# Side-chain changes in a minibinder against a DUF3179 protein

A helical tryptophan, with its broad indole ring, is the most distinctive residue at the site studied on a DUF3179 domain-containing protein from an Anaerolineales bacterium. The target sequence may represent one domain of that protein.

Target: MDTSIHSVPLTEIYFDPFRTTNRAVRLSDAAPDLIHQLRDAFPPIYSPIFESAAAADDWLDSNDLIVGYADGNAAFAYPVRILNFHEIISHEVNGRAVMATYCPLCRSGIVYDRTVNGEMLLFGNTSALYESDMVMLDHQTGSYWMQVSGEAIVGTLTGTRLTSLPARTPL

Starting 81-residue minibinder: MEVLKGEDKSYKSYLKQKEKEFLKILKEIASDKELKELFKNADTVEDYIKAYDILLEKAKTQEQKKVILQYAIFKIMNFQQ

Co-folded model of the target and the binder:
Amino acid sequence: MDTSIHSVPLTEIYFDPFRTTNRAVRLSDAAPDLIHQLRDAFPPIYSPIFESAAAADDWLDSNDLIVGYADGNAAFAYPVRILNFHEIISHEVNGRAVMATYCPLCRSGIVYDRTVNGEMLLFGNTSALYESDMVMLDHQTGSYWMQVSGEAIVGTLTGTRLTSLPARTPL
Amino acid sequence: MEVLKGEDKSYKSYLKQKEKEFLKILKEIASDKELKELFKNADTVEDYIKAYDILLEKAKTQEQKKVILQYAIFKIMNFQQ
């Protein structure tokens, strides 16, 4: 990761693995071992498995929050109950590289097109926060991206912005 | 419509799954006596953080450290609920 390129102060990006504040470590002070150990500690789902809405009725109730995405006849629901443990779900829908993201701290769910400059990027979790929102990385360059804005803030892709896709409540 | 499938849908169930992974790693890095002594009087969040730090120092591989950190994160979050 190239930390010489950044759009936000590196002192304002924190690793807070225990979410207790007394063990938060600024990116500017973080040892490479810590950064590596925290990568995907909240494990993304890189190969999600889906089931029918009828099957999901056995455990999903009407009060569960969901993130939704539809493209043509393809429709997907990503329950927040599952996203709280994984935060990032990557798959392809009708040839589009898609990721569903959810930040539990800010309760923000956003679906992104993960194609950047013609390349399908794959995103991982950093366990880092900026302004109380989760920070993701792309495995191709190791750049850090804010989940809420889709903007790269550290690394070679700094200033690039992901395209958000319309989130929908599945029927 | 397709719904993302998960193995465990509750925080406590997910934590129990991570506990199994954690205990497997612990058998590789410490004896039962050492583990019992380490957690013997742990009561506060800070006590548990100190215990996890000791386990991280005993870990020999990055995979072992990652499993310990992942369990510790989820355990501490449950402690504060």

All structures and binding effects described here were computed, and none was measured. The starting design paired its N-terminal strand with a target strand and laid its fourth helix against the target's Phe18, Phe42 and Phe85. It served as the first lead, and each trial was built on and compared with the current lead.

## Trial 1: methionine 77 to phenylalanine

The modeled complex suggested that changing methionine 77 to phenylalanine left binding about the same. In the binder's fourth helix, Met77 had rested on the target's Phe42. The ring kept that contact and reached the target's Asn84, Phe85 and Pro104, while binder Lys9 left target Trp59. The wider contact brought no net benefit, and the change was not kept.

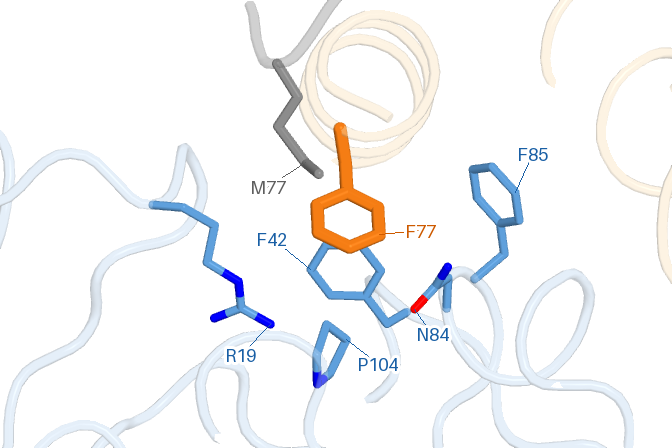
Methionine 77 to phenylalanine near target Phe42, Asn84, Phe85 and Pro104, with the old side chain gray, the new one orange and target residues blue. Throughout, dashed lines are the polar contacts of just the one model drawn; a bond that most other predictions lack is treated as absent in the text.

## Trial 2: leucine 4 to isoleucine

With leucine 4 changed to isoleucine, the binder was predicted to bind about as tightly as the current lead. Both side chains on this binder strand packed against the target's Ile45, Pro48, Phe50, Ile82 and Ile89, and the backbone hydrogen bond to target Ala77 persisted, although contact with target Tyr78 was lost. This hydrophobic patch apparently accepted either isomer. The lead kept leucine.

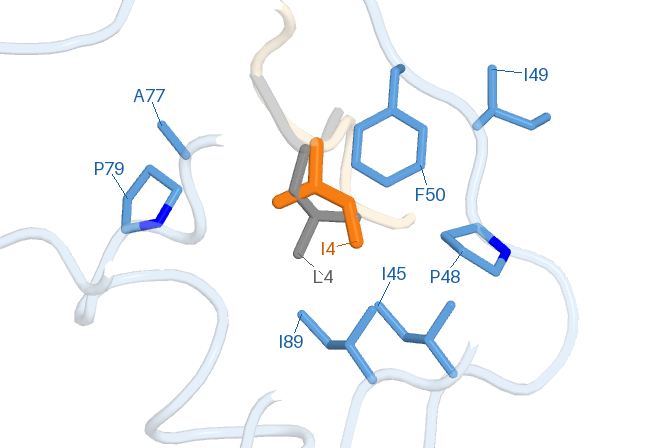
Leucine 4 to isoleucine among target Ile45, Pro48, Phe50 and Ile89.

## Trial 3: glutamine 62 to asparagine

Changing glutamine 62 to asparagine weakened predicted binding. Gln62, in the binder's fourth helix, had only grazed the target's Asp33, His36 and Gln37. The variant could not be placed reliably and was dropped. Such marginal contacts did not explain the loss, although asparagine's lower helix propensity may have contributed.

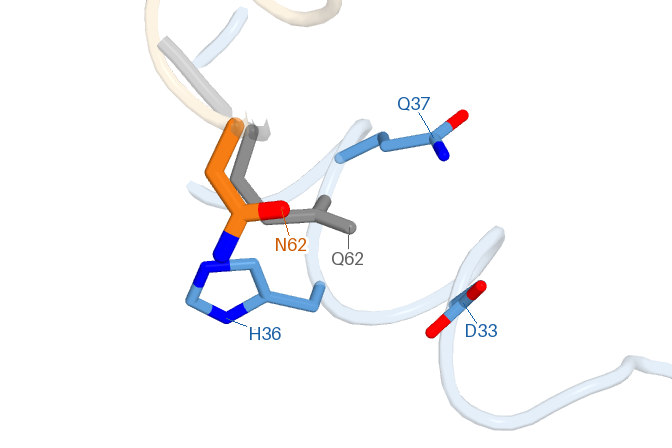
Glutamine 62 to asparagine, laid onto the earlier pose beside target Asp33, His36 and Gln37.

## Trial 4: isoleucine 73 to tyrosine

Modeling indicated that changing isoleucine 73 to tyrosine loosened binding. Ile73 had projected from the binder's fourth helix onto the target's Pro17 and Phe42. The variant's binding geometry was uncertain, but a rigid ring with a polar hydroxyl may have fitted poorly in this nonpolar space. Isoleucine was retained.

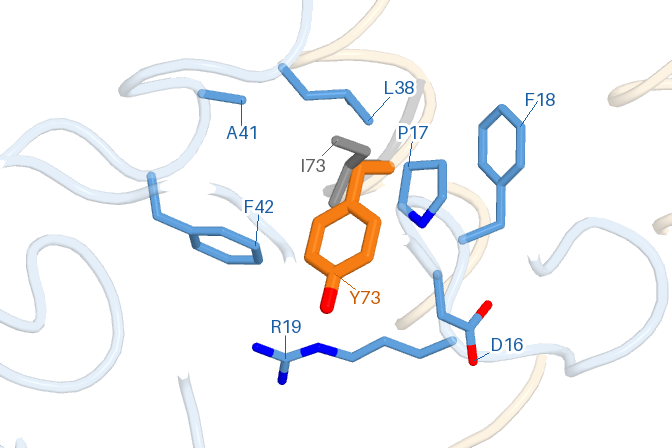
Isoleucine 73 to tyrosine, laid onto the earlier pose near target Pro17, Phe18 and Phe42.

## Trial 5: lysine 65 to glutamine

After lysine 65 was changed to glutamine, the binder was expected to bind less tightly. Lys65, also in the fourth helix, had lain against the target's Gln37. Glutamine shortened the side chain and removed its charge, but with no dependable model of the complex, neither effect could be singled out. The change was discarded.

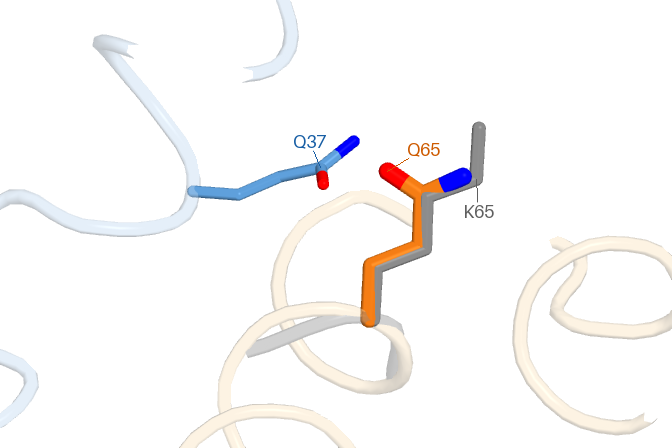
Lysine 65 to glutamine, laid onto the earlier pose beside target Gln37.

## Trial 6: lysine 9 to isoleucine and isoleucine 73 to methionine

Changing lysine 9 to isoleucine together with isoleucine 73 to methionine had little effect on predicted binding. In the loop after the binder's strand, Ile9 made no lasting contact where lysine had touched the target's Trp59. Met73 kept the target's Pro17 and Phe42 and added Ala41, consistent with a flexible nonpolar chain fitting there. The two effects could not be separated, and neither change was kept.

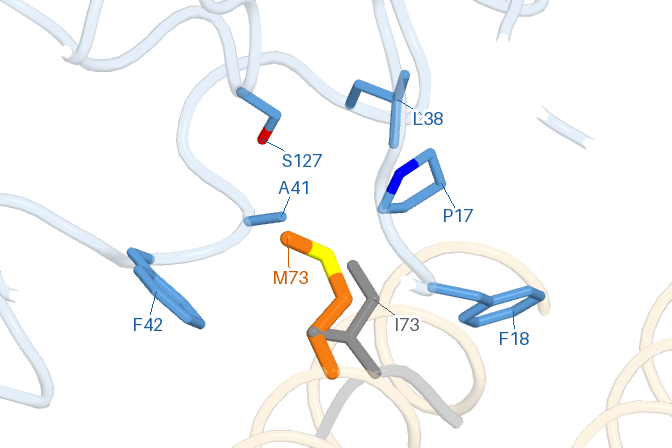
Isoleucine 73 to methionine near target Pro17, Ala41 and Phe42.

## Trial 7: glutamate 2 to isoleucine

In the modeled complex, changing glutamate 2 to isoleucine left binding essentially unchanged. Both residues lay against the target's Phe50 and Phe76 and formed backbone hydrogen bonds with its Ala75 and Ala77. This binder strand position therefore seemed to depend more on backbone pairing than on charge. The lead kept glutamate.

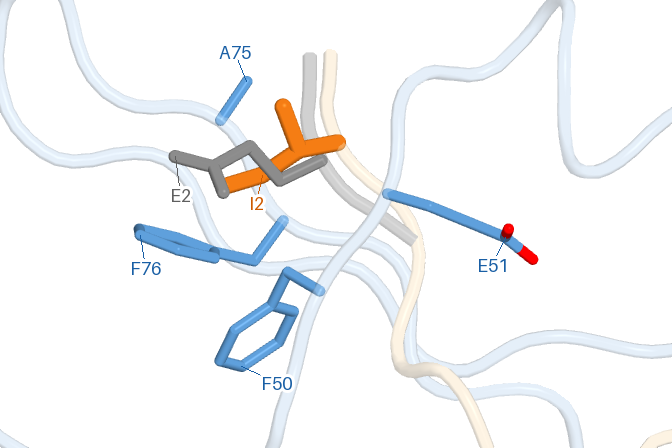
Glutamate 2 to isoleucine beside target Phe50, Ala75 and Phe76.

## Trial 8: glycine 6 to aspartate

With glycine 6 changed to aspartate, predicted binding was about as tight as that of the current lead. Gly6, in the loop after the binder's strand, had scarcely reached the target's Ile82, whereas aspartate lay against both Ile82 and Trp59. Binder Leu4 meanwhile lost target Ile45. A carboxylate probably gained little from nonpolar neighbors, and the change was set aside.

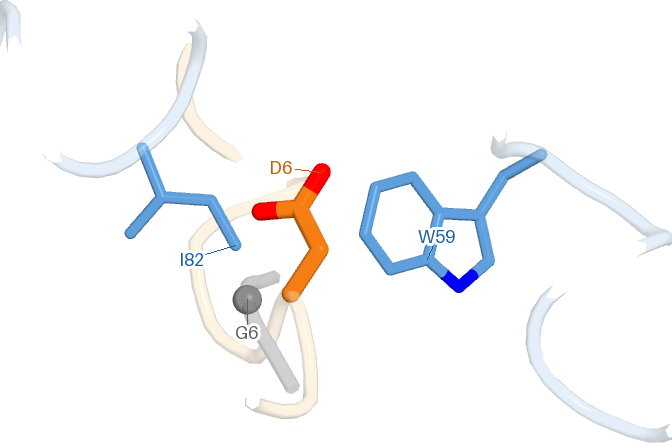
Glycine 6 to aspartate near target Trp59 and Ile82.

## Trial 9: leucine 69 to histidine and glutamine 70 to asparagine

Changing leucine 69 to histidine and glutamine 70 to asparagine weakened computed binding. These neighbors in the binder's fourth helix had touched the target's Gln37 and Ala41, respectively, and the variant had no well-defined placement. Greater polarity at 69 or shorter reach at 70 could have been responsible. Both changes were dropped.

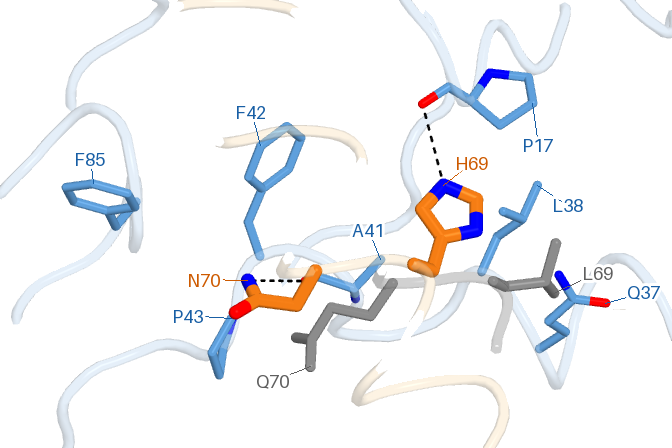
Leucine 69 to histidine and glutamine 70 to asparagine near target Gln37, Leu38 and Ala41.

## Trial 10: leucine 4 to isoleucine and lysine 9 to glutamine

The model suggested that changing leucine 4 to isoleucine and lysine 9 to glutamine tightened binding. Ile4 made the same contacts as in trial 2. Gln9 gave up lysine's contact with the target's Trp59 and only brushed its Ile82, while binder Leu69 gained target Phe18. Because isoleucine alone had been neutral, the gain probably required Gln9, alone or in combination, although its contacts did not show why. Both changes entered the lead.

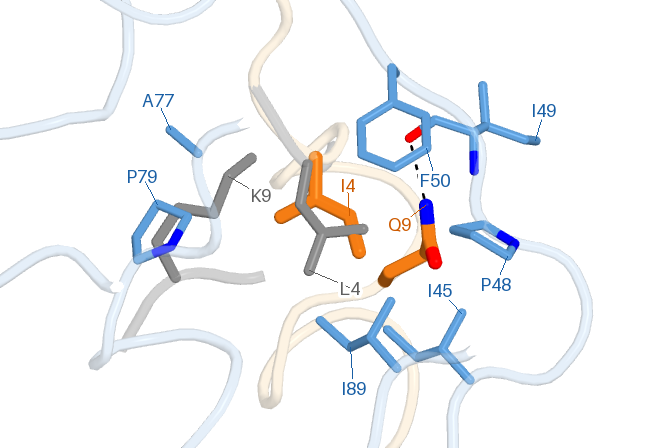
Leucine 4 to isoleucine and lysine 9 to glutamine, with target Ile45, Pro48, Phe50 and Ile89 drawn.

## Trial 11: lysine 5 to asparagine

Following the change of lysine 5 to asparagine, the binder was predicted to bind more tightly. Just past the binder's strand, both residues made a backbone hydrogen bond with the target's Ile49 and touched its Ile49 and Glu51. The differences lay elsewhere: binder Gly6 gained a backbone hydrogen bond to target Ile49, and Ile4 regained target Tyr78, though some helix contacts lapsed. Asparagine may have favored a loop shape that extended the strand pairing. This variant became the lead.

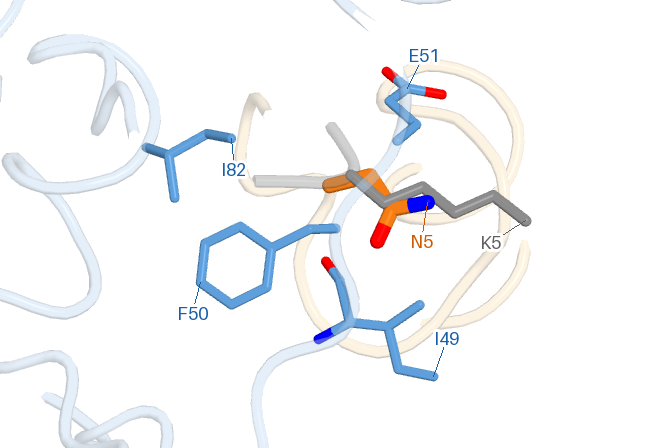
Lysine 5 to asparagine beside target Ile49, Phe50 and Glu51.

## Trial 12: tyrosine 52 to lysine

Changing tyrosine 52 to lysine improved predicted binding. From the binder's third helix, both side chains packed against the target's Phe18, which lysine can do through its hydrocarbon stem. Binder Tyr14 gained target Ile82, but the salt bridge from binder Asp53 to target Arg23 was lost, as was the new Gly6 hydrogen bond. The contacts did not account for the improvement. Lys52 was carried forward.

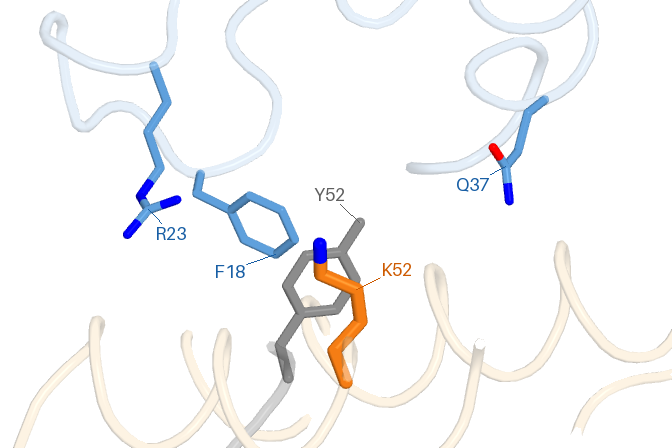
Tyrosine 52 to lysine near target Phe18, Arg23 and Gln37.

## Trial 13: methionine 77 to phenylalanine

On this lead, modeling indicated that changing methionine 77 to phenylalanine loosened binding. Met77 had been touching the target's Asn84 and Phe85. The ring kept Asn84 but exchanged Phe85 for Arg19 and Phe42, and binder Gln70 lost target Pro43. Since the same change had been neutral in trial 1, its effect apparently depended on how the surrounding helix was seated. Methionine stayed.

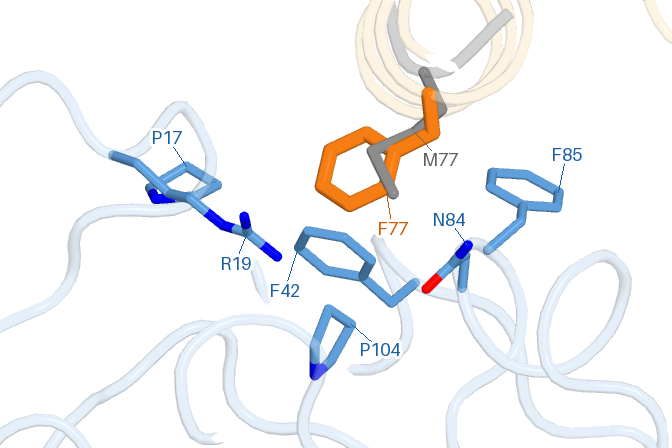
Methionine 77 to phenylalanine near target Arg19, Phe42, Asn84 and Phe85.

## Trial 14: valine 45 to tyrosine

With valine 45 changed to tyrosine, the binder was expected to bind less tightly. Val45, in the binder's third helix, had sat at the fringe of the target's Phe18 and Thr20. Tyrosine found no consistent partner, and binder Met77 lost target Asn84. The added bulk thus supplied no packing, though the cause of the loss was unclear. The change was not kept.

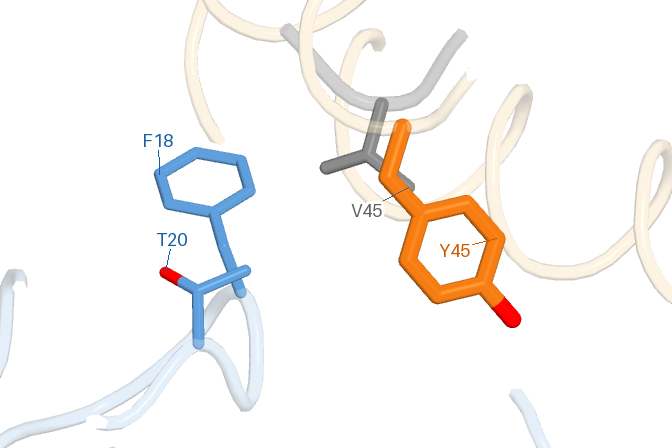
Valine 45 to tyrosine near target Phe18 and Thr20.

## Trial 15: phenylalanine 74 to alanine

Changing phenylalanine 74 to alanine greatly weakened predicted binding. Phe74, in the binder's fourth helix, had packed against the target's Phe85, which alanine did not reach. Binder Tyr11 also lost target Arg81 and Ile82, and Tyr14 lost Ile82, despite some new contacts near the strand. The ring probably both covered Phe85 and helped position the binder's first helix. Phenylalanine was retained.

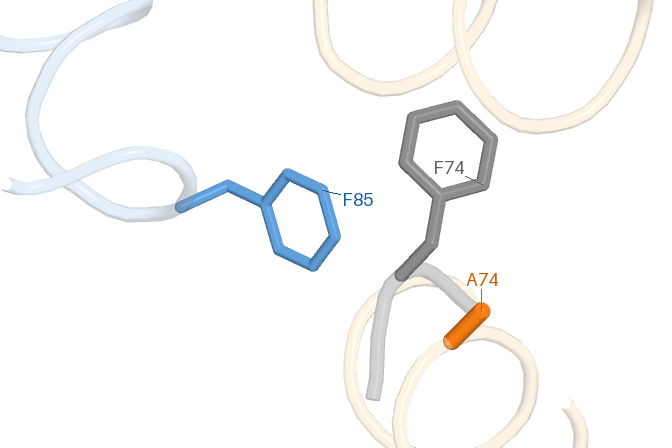
Phenylalanine 74 to alanine beside target Phe85.

## Trial 16: alanine 72 to leucine

The modeled complex suggested that changing alanine 72 to leucine loosened binding substantially. In the binder's fourth helix, Ala72 had made only slight contact with the target's Phe18. Leucine packed against that ring, but binder Gln70 lost target Pro43 and Tyr14 lost target Ile82. The larger side chain may have acted as a wedge that disturbed the fit elsewhere. The lead kept alanine.

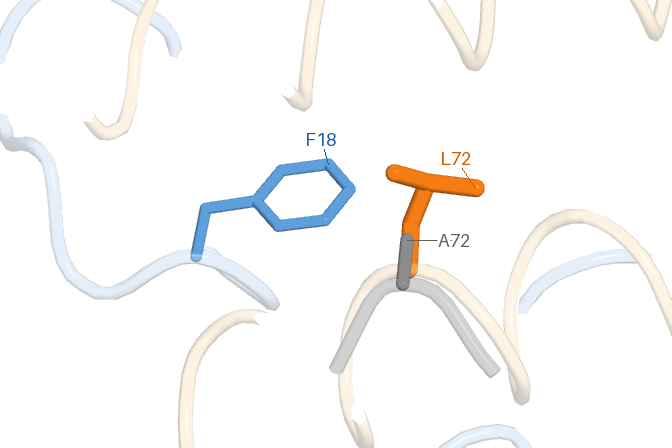
Alanine 72 to leucine beside target Phe18.

## Trial 17: glutamate 7 to asparagine and lysine 66 to tyrosine

After glutamate 7 was changed to asparagine and lysine 66 to tyrosine, the binder was predicted to bind far less tightly. Binder loop residue 7 moved from the edge of the target's Glu51 onto its Trp59. In the fourth helix, Lys66 had donated hydrogen bonds to the backbone of target His36 and Arg39, whereas tyrosine lay on target Pro17 and Leu38. The whole binder shifted. Loss of the lysine's polar anchor was a plausible cause, but neither change was tested alone. Both were discarded.

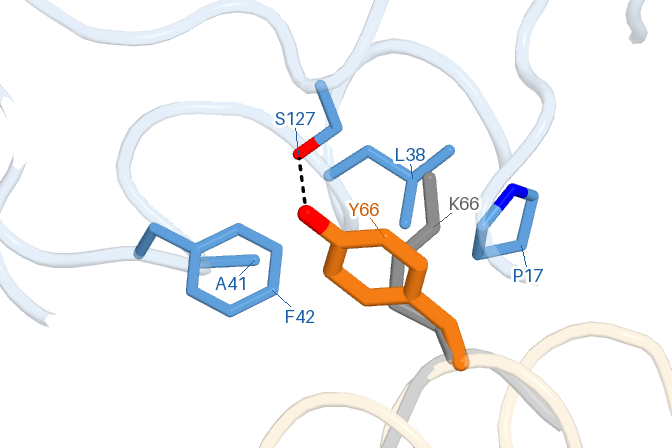
Lysine 66 to tyrosine near target Pro17 and Leu38, with the old binder laid onto the new pose.

## Trial 18: tyrosine 11 to proline

Changing tyrosine 11 to proline improved computed binding. At the start of the binder's first helix, Tyr11 had touched the target's Trp59, Arg81 and Ile82. Proline exchanged Ile82 for Pro79, and binder Val3 and Ser10 joined it on Trp59. Proline suits the first turn of a helix and packs well against aromatic rings, which may have outweighed the new proximity of binder Lys12 to the like-charged target Arg81. This variant became the lead.

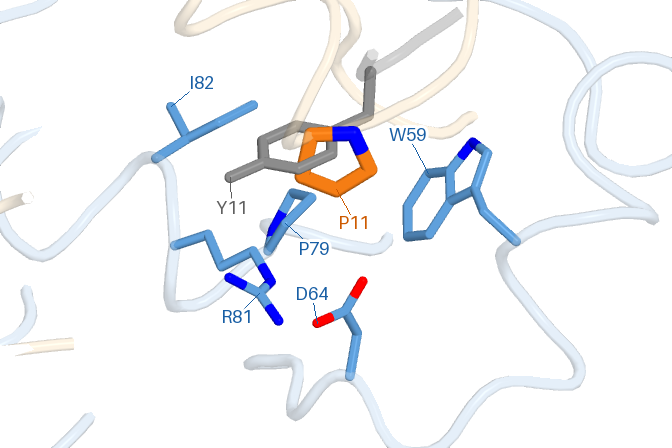
Tyrosine 11 to proline near target Trp59, Pro79 and Arg81, with the old binder laid onto the new pose.

## Final design

The best design overall came from trial 18 and carried Ile4, Asn5, Gln9, Pro11 and Lys52. Its interface was modeled with confidence, and it was predicted to bind far better than the starting design.

Final sequence: MEVINGEDQSPKSYLKQKEKEFLKILKEIASDKELKELFKNADTVEDYIKAKDILLEKAKTQEQKKVILQYAIFKIMNFQQ

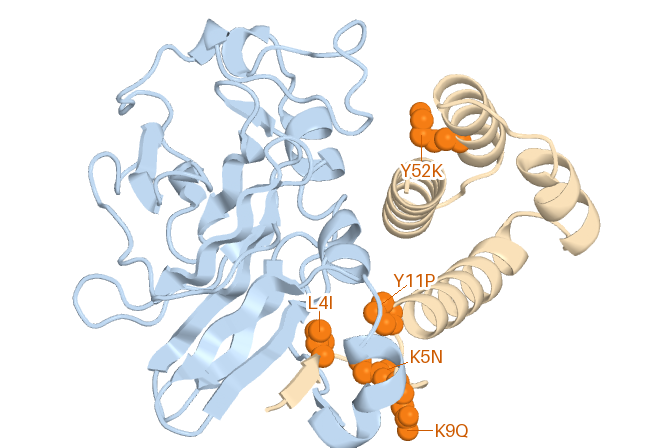
The final complex, with the target pale blue, the binder pale orange and side chains that differ from the start as orange spheres.

## What the predictions favored at this site

At one end of the interface, the predictions favored backbone pairing of binder residues 2 to 5 with the target's Ile49, Glu51, Ala75 and Ala77. Binder position 2 tolerated glutamate or isoleucine, position 4 suited leucine or isoleucine against the patch around target Phe50, and position 5 did better with asparagine than lysine. Proline at 11 was favored beside target Trp59, as was glutamine at 9 when combined with Ile4.

At the other end, the predictions favored an aromatic ring at binder position 74 against target Phe85, aliphatic side chains at 73 and 77 near target Phe42, and a small residue at 72 beside target Phe18. Lysine was preferred to tyrosine at 52. Lys66, which bonded to the target backbone, appeared worth preserving along with Leu69 and Gln70, although these were changed only in paired trials.

The predictions argued against removing the Phe74 ring, adding bulk at binder positions 45 or 72, placing tyrosine at 73, and shortening Gln62 or Lys65. Extra contacts from a larger side chain did not by themselves mean tighter predicted binding.